# Mutating a minibinder along a strand edge of LSm6

An exposed β-strand edge poses a particular chemical problem. Its backbone offers hydrogen bonds to almost any partner strand, so recognition has to come from side chains that fit the surrounding aromatic, aliphatic and charged groups. Here the edge belonged to U6 snRNA-associated Sm-like protein LSm6, and the partner was a 93-residue minibinder.

Target sequence: MSNNSQSQSPAPEGPAPTAGSPSGFLKAVVGKEVVVRLNSGVDYRGILSCLDGYMNIALEQTEEYVNGVKKNSYGDAFIRGNNVLYISASDSL

Starting binder: SMPISLGAILLLKGGIKLKEKREVIELFNELARELEEWEEKGDVKYKKVERAENRTVRKIKKVLRKKGLDFSIKQEVEQEGNEINVYIEIIVN

Here is the predicted structure of the unmutated complex.
Amino acid sequence: MSNNSQSQSPAPEGPAPTAGSPSGFLKAVVGKEVVVRLNSGVDYRGILSCLDGYMNIALEQTEEYVNGVKKNSYGDAFIRGNNVLYISASDSL
Amino acid sequence: SMPISLGAILLLKGGIKLKEKREVIELFNELARELEEWEEKGDVKYKKVERAENRTVRKIKKVLRKKGLDFSIKQEVEQEGNEINVYIEIIVN
């Protein structure tokens, strides 16, 4: 069963991601400030830029934090693979 | 016997123009895809990852030198338990 009903309310487009999925969350917060926590304990804070259909995390205006202390500032950061522990929005999202 | 997971992080700082940035990102993506393939196959060794990063950094240096950029690159392969992370930090002056 590829889809439930394609009735009106919740899913106007078949491929649309849900808000609960990782790709759906990322699409909802593109252009907003996020914190990316790596398994190592390092945080990268920056504005989420969505690359195409891969599960890539691209950040702009990126700051690196270790133990709550800012260590570096970067323009862009690109993070791939299983080293991400979580991604959280920095604002009301 | 947890499988080894692989991550890759590219950090860019300084005055890199869009065209050169795209070339660098493409080389990073090639590395990241290679790491993902090894991870899926369970064919992961620290030295193999290290050699792949070295190869990618050499290609990045060629791109940046061909464009006449003044730059520095820091690279690291870090293993903590069953996680290997590749870091490439590029600073364009």

All structures and binding changes here were computed from predicted interfaces, not measured.

In the starting model, the binder's first strand paired with the target backbone from G75 to N82. Its first helix lay over target F78 and R80, and its third strand reached target N39, Y74 and N83. Each variant was made from the current lead, initially this design, and compared with it.

## L11I

L11I was evaluated for binding, and the prediction was strongly unfavorable. Leucine on the first strand had nestled among target Y44, Y74 and A77, whereas the variant could not be placed reliably. Since the two residues are isomers, branching next to the backbone was the likely problem.

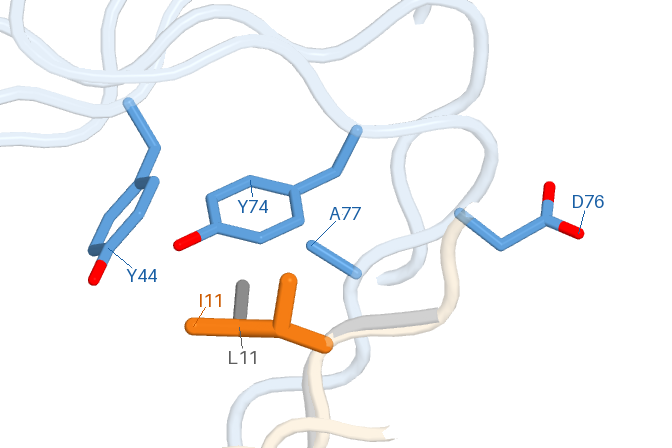
L11I laid onto the earlier pose, with the old side chain gray, the new one orange, and target Y44, Y74, D76 and A77 blue. In every panel, a dashed line is a polar contact in that particular model; the text counts only contacts that most of the models share.

## L12I and N29S

L12I with N29S yielded a looser predicted binder. Isoleucine kept the strand's backbone bonds to target G75 and D76 but lost leucine's packing against D76 and F78. On the helix, the shorter serine lost asparagine's hydrogen bond to target R80. Either mutation could have been responsible.

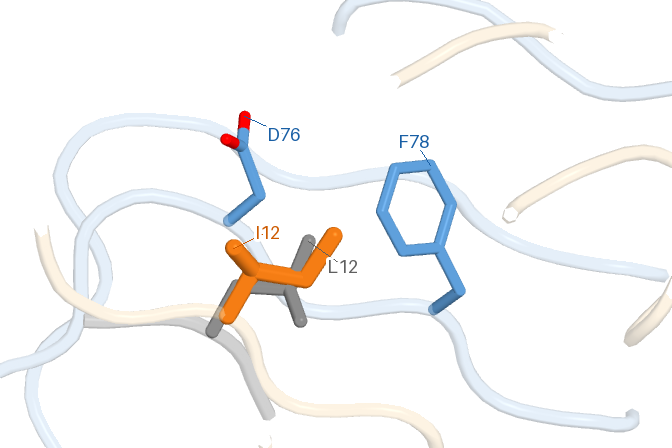
L12I beside target D76 and F78.

## L10F

With L10F, computed binding weakened relative to the current lead. Both residues paired with the backbone of target F78 and leaned against that residue. Elsewhere, binder I9 gained target L38, while contacts with target R80 shifted and packing against N83 was lost. The larger ring may have nudged the whole interface.

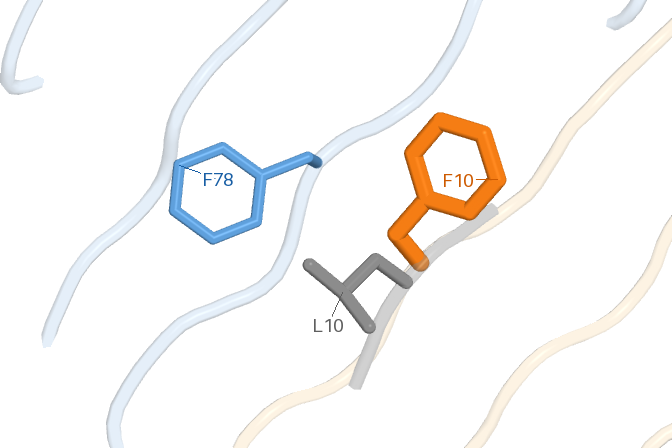
L10F beside target F78.

## L11Y and E80L

As far as predicted binding went, L11Y with E80L was severely detrimental. No dependable complex emerged. Binder E80, on the second strand, had made no lasting target contact, so suspicion fell on fitting a bulky, polar-tipped ring into leucine's place beside target Y44 and Y74.

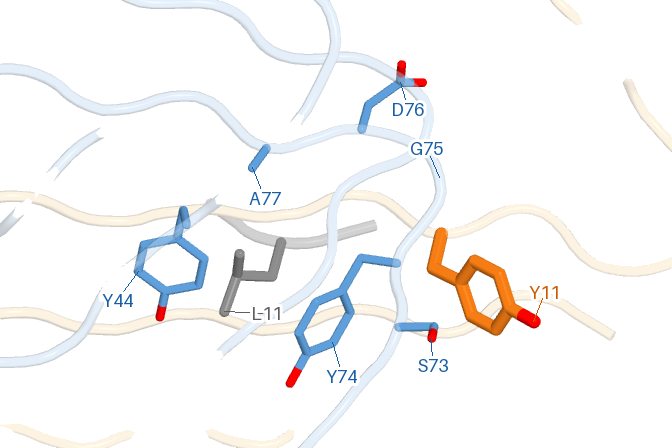
L11Y laid onto the earlier pose, near target Y44, Y74 and A77.

## L6V and A8I

L6V and A8I were evaluated together, and the prediction was favorable, making this the current lead. Both first-strand positions kept their backbone bonds, to target N82 and R80 respectively, so the contacts did not explain the gain. β-branched residues generally favor strands and may have steadied this one.

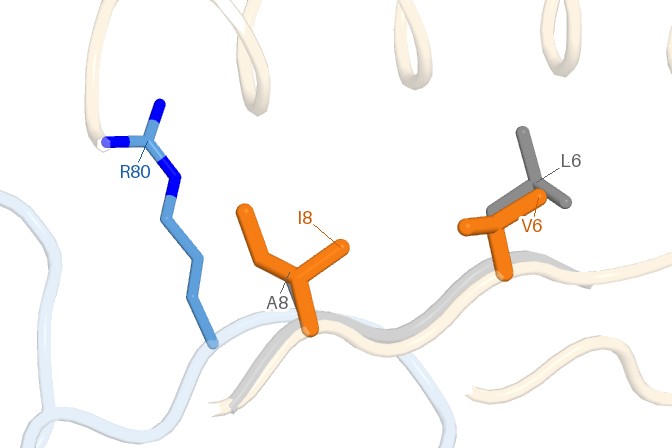
L6V and A8I with target R80.

## F28L and E83R

F28L with E83R yielded a much looser predicted binder, with no trustworthy placement. The helix gave up a ring that had rested on target F78, and the third strand reversed a charge where glutamate had hydrogen-bonded to target N39. The two effects could not be separated.

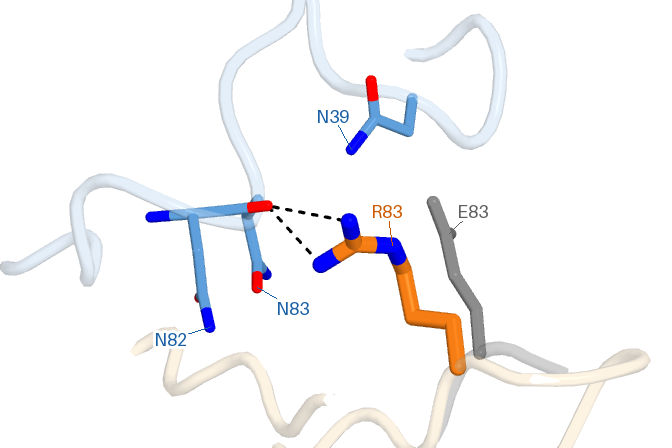
E83R near target N39, N82 and N83.

## I9V and E39T

With I9V and E39T, computed binding was essentially unchanged, and the current lead stayed. The smaller valine still reached target I79. Threonine dropped the helix's hydrogen bond to target N82, while binder S5 gained contact there, suggesting that the bond was dispensable or compensated.

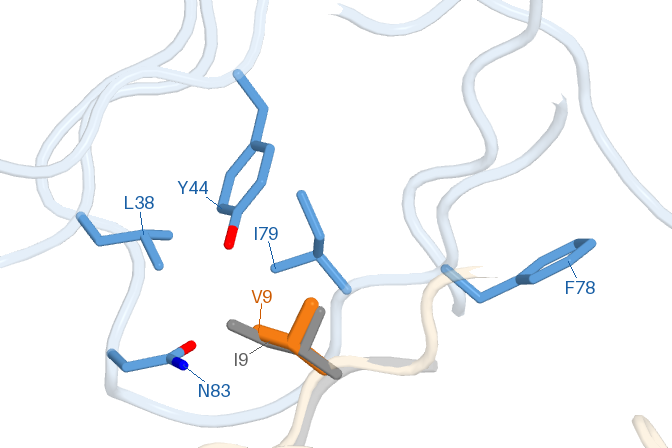
I9V among target L38, Y44 and I79.

## F28Y and Y87T

For predicted binding, F28Y with Y87T was beneficial, and both were carried forward. Tyrosine kept the ring against target F78 and added hydrogen bonds to target N56 and the F78 backbone. A hydroxyl finding polar partners plausibly explained the gain, although replacing third-strand Y87, which had only grazed target Y44, may also have contributed.

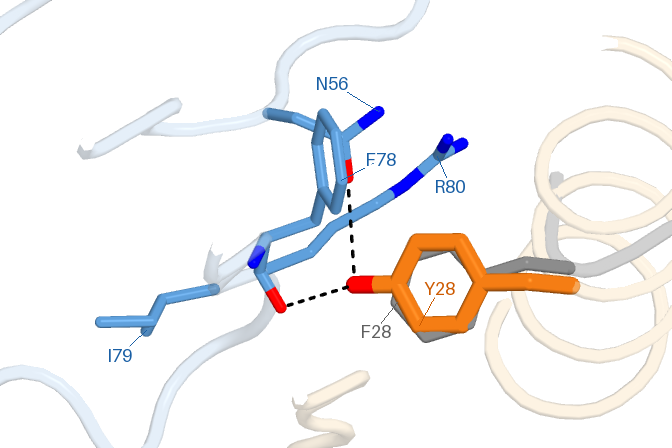
F28Y beside target N56, F78 and R80.

## N29F and E89L

When N29F and E89L were evaluated, the prediction was strongly unfavorable. In the current lead, N29 touched target Y54 and hydrogen-bonded to N56 and R80; phenylalanine merely lay against D52 and N56. On the third strand, leucine kept contact with target Y74 but lost glutamate's hydrogen bond. Hydrophobic contact apparently substituted poorly for polar pairing, and the backbone bond from binder V6 to target N82 also disappeared.

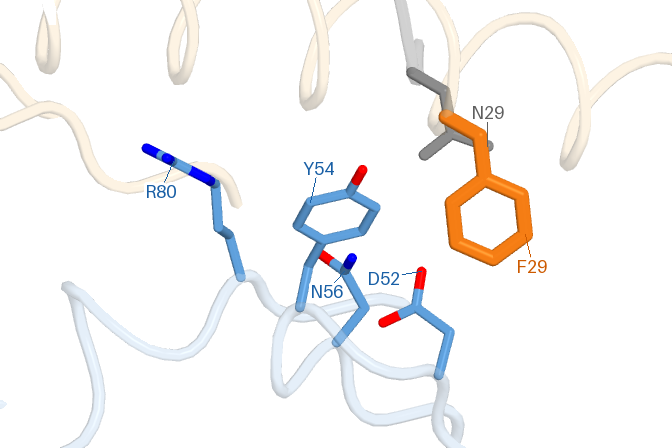
N29F near target D52, Y54, N56 and R80.

## I9Y and N85Y

I9Y with N85Y yielded a far looser binder in the model. Binder Y9 reached target L38 as well as I79, while third-strand Y85 exchanged a hydrogen bond to target N83 for packing against S40 and N83. Hydrogen bonds to target N82 and Y74 vanished elsewhere, as though the added bulk had displaced the sheet.

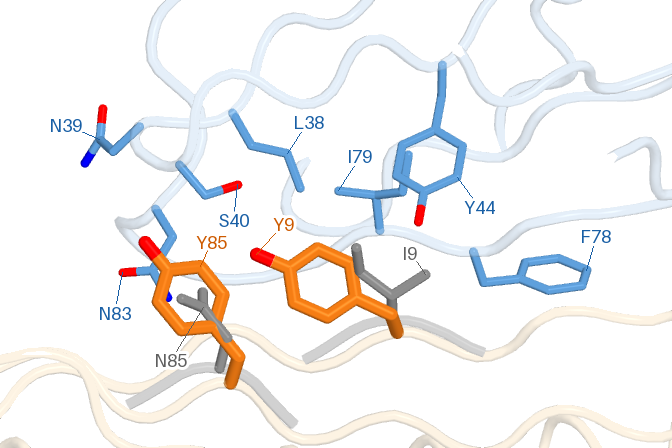
I9Y and N85Y with target L38, S40, I79 and N83.

## L11F and L12Y

With L11F and L12Y, computed binding weakened greatly, and the binding geometry became uncertain. Binder L11 had occupied the patch around target Y44, Y74 and A77, with L12 against target D76. Rings probably crowded this stretch, consistent with the earlier sensitivity of position 11.

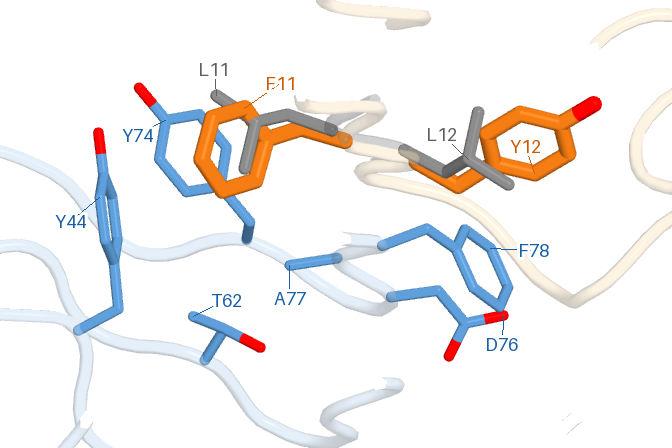
L11F and L12Y near target Y44, Y74, D76 and F78.

## I9F

As for predicted binding, I9F alone was highly detrimental. Like tyrosine, phenylalanine touched target L38 as well as I79, and neighboring binder I8 lost its packing against target R80. Given that valine had been tolerated, this position seemed to prefer a compact β-branched residue to a ring with longer reach.

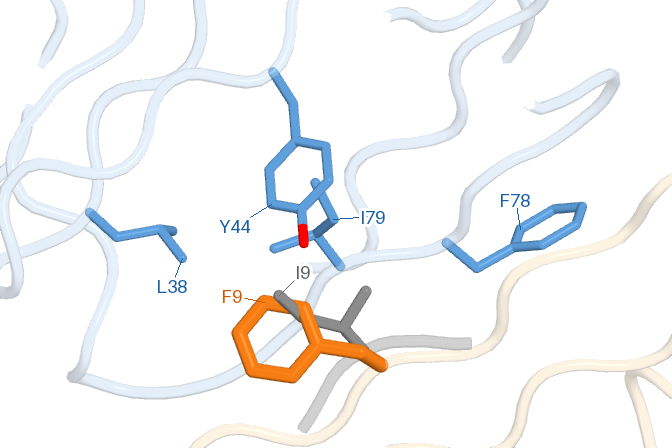
I9F among target L38, Y44, F78 and I79.

## V6Y

V6Y was evaluated alone, and its favorable prediction made it the current lead. Tyrosine preserved the backbone bond to target N82, covered G81 and hydrogen-bonded to R80. Glycine has no side chain, so it probably left room for the ring to lie close. The gain came even though binder N29 lost its hydrogen bond to target R80, and binder N85 its bond to target N83.

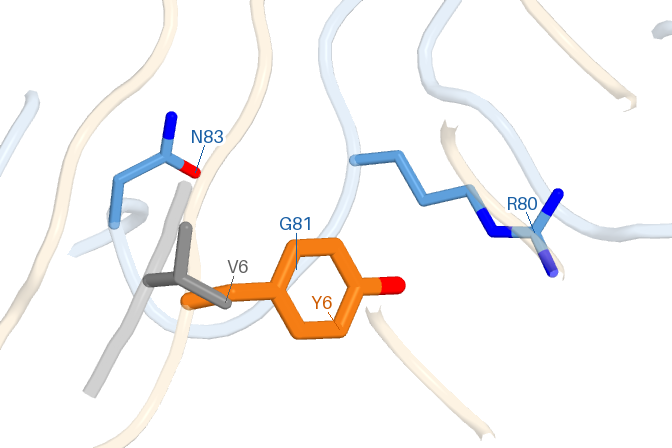
V6Y beside target R80, G81 and N83.

## Y6L and Y28L

Y6L with Y28L yielded a much looser predicted binder. Binder L6 only brushed target R80 and N82, and L28 no longer held target N56 or F78. Leucine offers neither a flat ring nor a hydroxyl, which likely mattered, though each position's share remained unresolved.

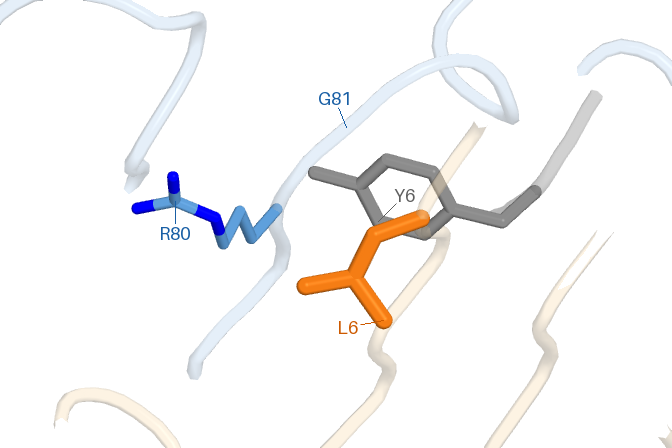
Y6L beside target R80 and G81.

## L10F in the Y6 and Y28 background

With L10F in this background, computed binding again weakened. Its own contacts with target F78 persisted, but binder I9 shifted from target I79 toward L38 and Y44, and binder Y28 lost its bond to the F78 backbone. Once more, the ring's cost seemed to fall on its neighbors.

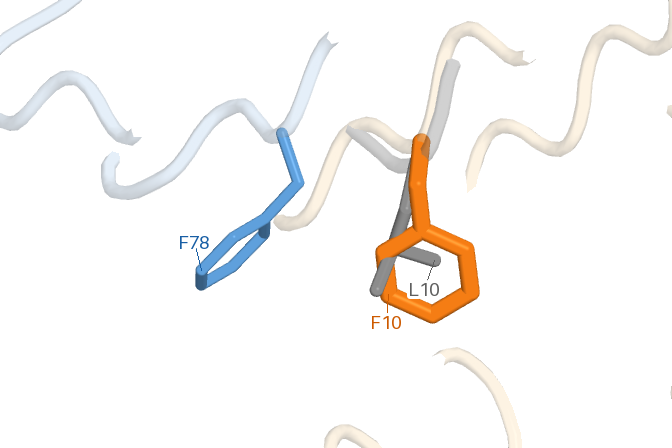
L10F with target F78.

## S5E and E83K

For predicted binding, S5E with E83K was neutral, and neither was kept. First-strand E5 touched target N82 as serine had. Lysine gave up glutamate's contacts with target N39 and N83 but bonded to the N82 backbone. A positive charge was thus tolerable here, hinting that F28L had been the larger burden when paired with E83R.

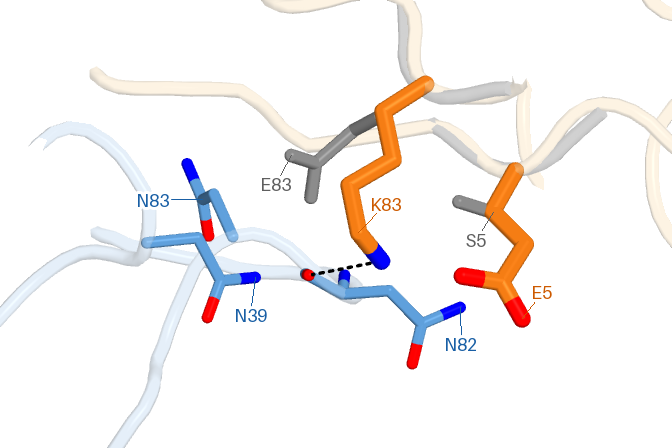
S5E and E83K near target N39, N82 and N83.

## P3R and Y6L

P3R and Y6L were evaluated together, and the prediction was strongly unfavorable. Binder position 3, in a loop, held no persistent target contact before or after. Leucine lost tyrosine's hold on target R80 and G81 and only skimmed N82, making Y6L the likelier cause, although removing proline could have altered the loop.

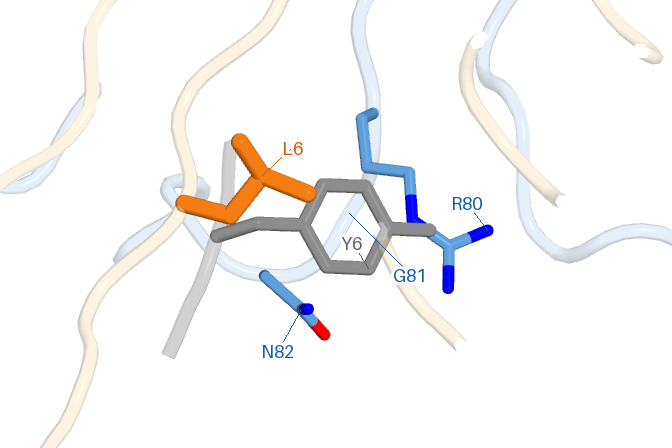
Y6L near target R80, G81 and N82.

## I8D and N29Y

I8D with N29Y yielded a far looser binder in the model. Aspartate retained the backbone bond and packing with target R80 but formed no salt bridge, and it is generally a poor strand former. Tyrosine lost asparagine's hydrogen bond to target N56 and scarcely reached F78. Either change could have accounted for the loss.

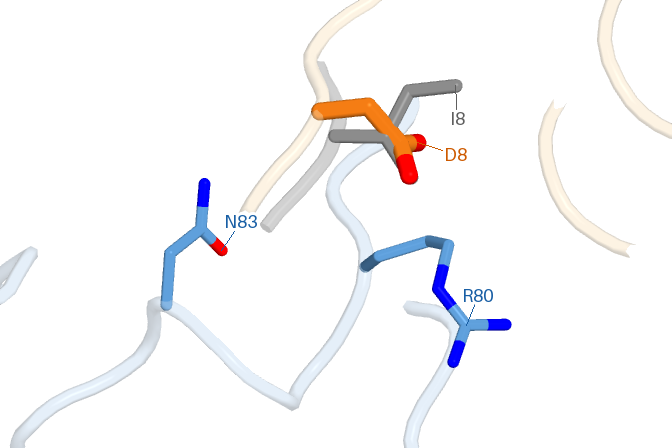
I8D beside target R80 and N83.

## The best design and what LSm6 wants

The best design was the V6Y variant, whose predicted binding was far better than the start's. Overall it carried L6Y, A8I, F28Y and Y87T.

Final binder: SMPISYGIILLLKGGIKLKEKREVIELYNELARELEEWEEKGDVKYKKVERAENRTVRKIKKVLRKKGLDFSIKQEVEQEGNEINVTIEIIVN

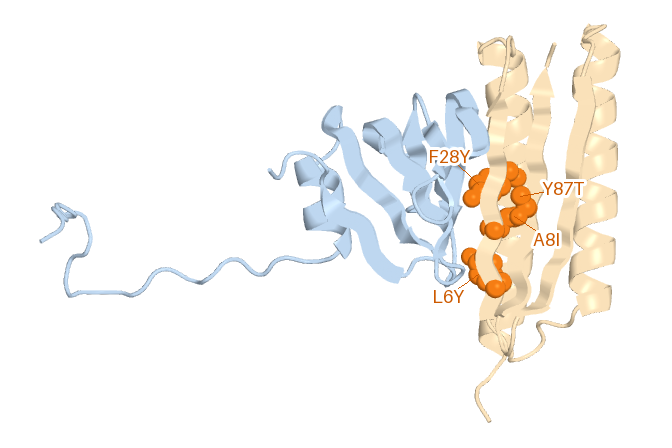
The final complex, with the target pale blue, the binder pale orange, and side chains that differ from the start as orange spheres.

The predictions favored a binder strand paired to the target through positions 6, 8, 10 and 12, with an aliphatic middle: isoleucine at 8, isoleucine or valine at 9, and leucines at 10 through 12. They favored tyrosine where both ring and hydroxyl found partners, at binder position 6 against target G81 and R80, and at 28 against target F78 and N56.

Around that core, the preferred model kept binder N29 and E89 hydrogen-bonded to target N56 and Y74, and binder K21 and E36 in salt bridges with target D76 and R80, though none was tested alone. Binder positions 5, 39 and 83 appeared more permissive. The predictions argued against rings at 9 through 11, isoleucine at 11 and, on the evidence of paired mutations, leucine at 6 or 28 and aromatics at 29.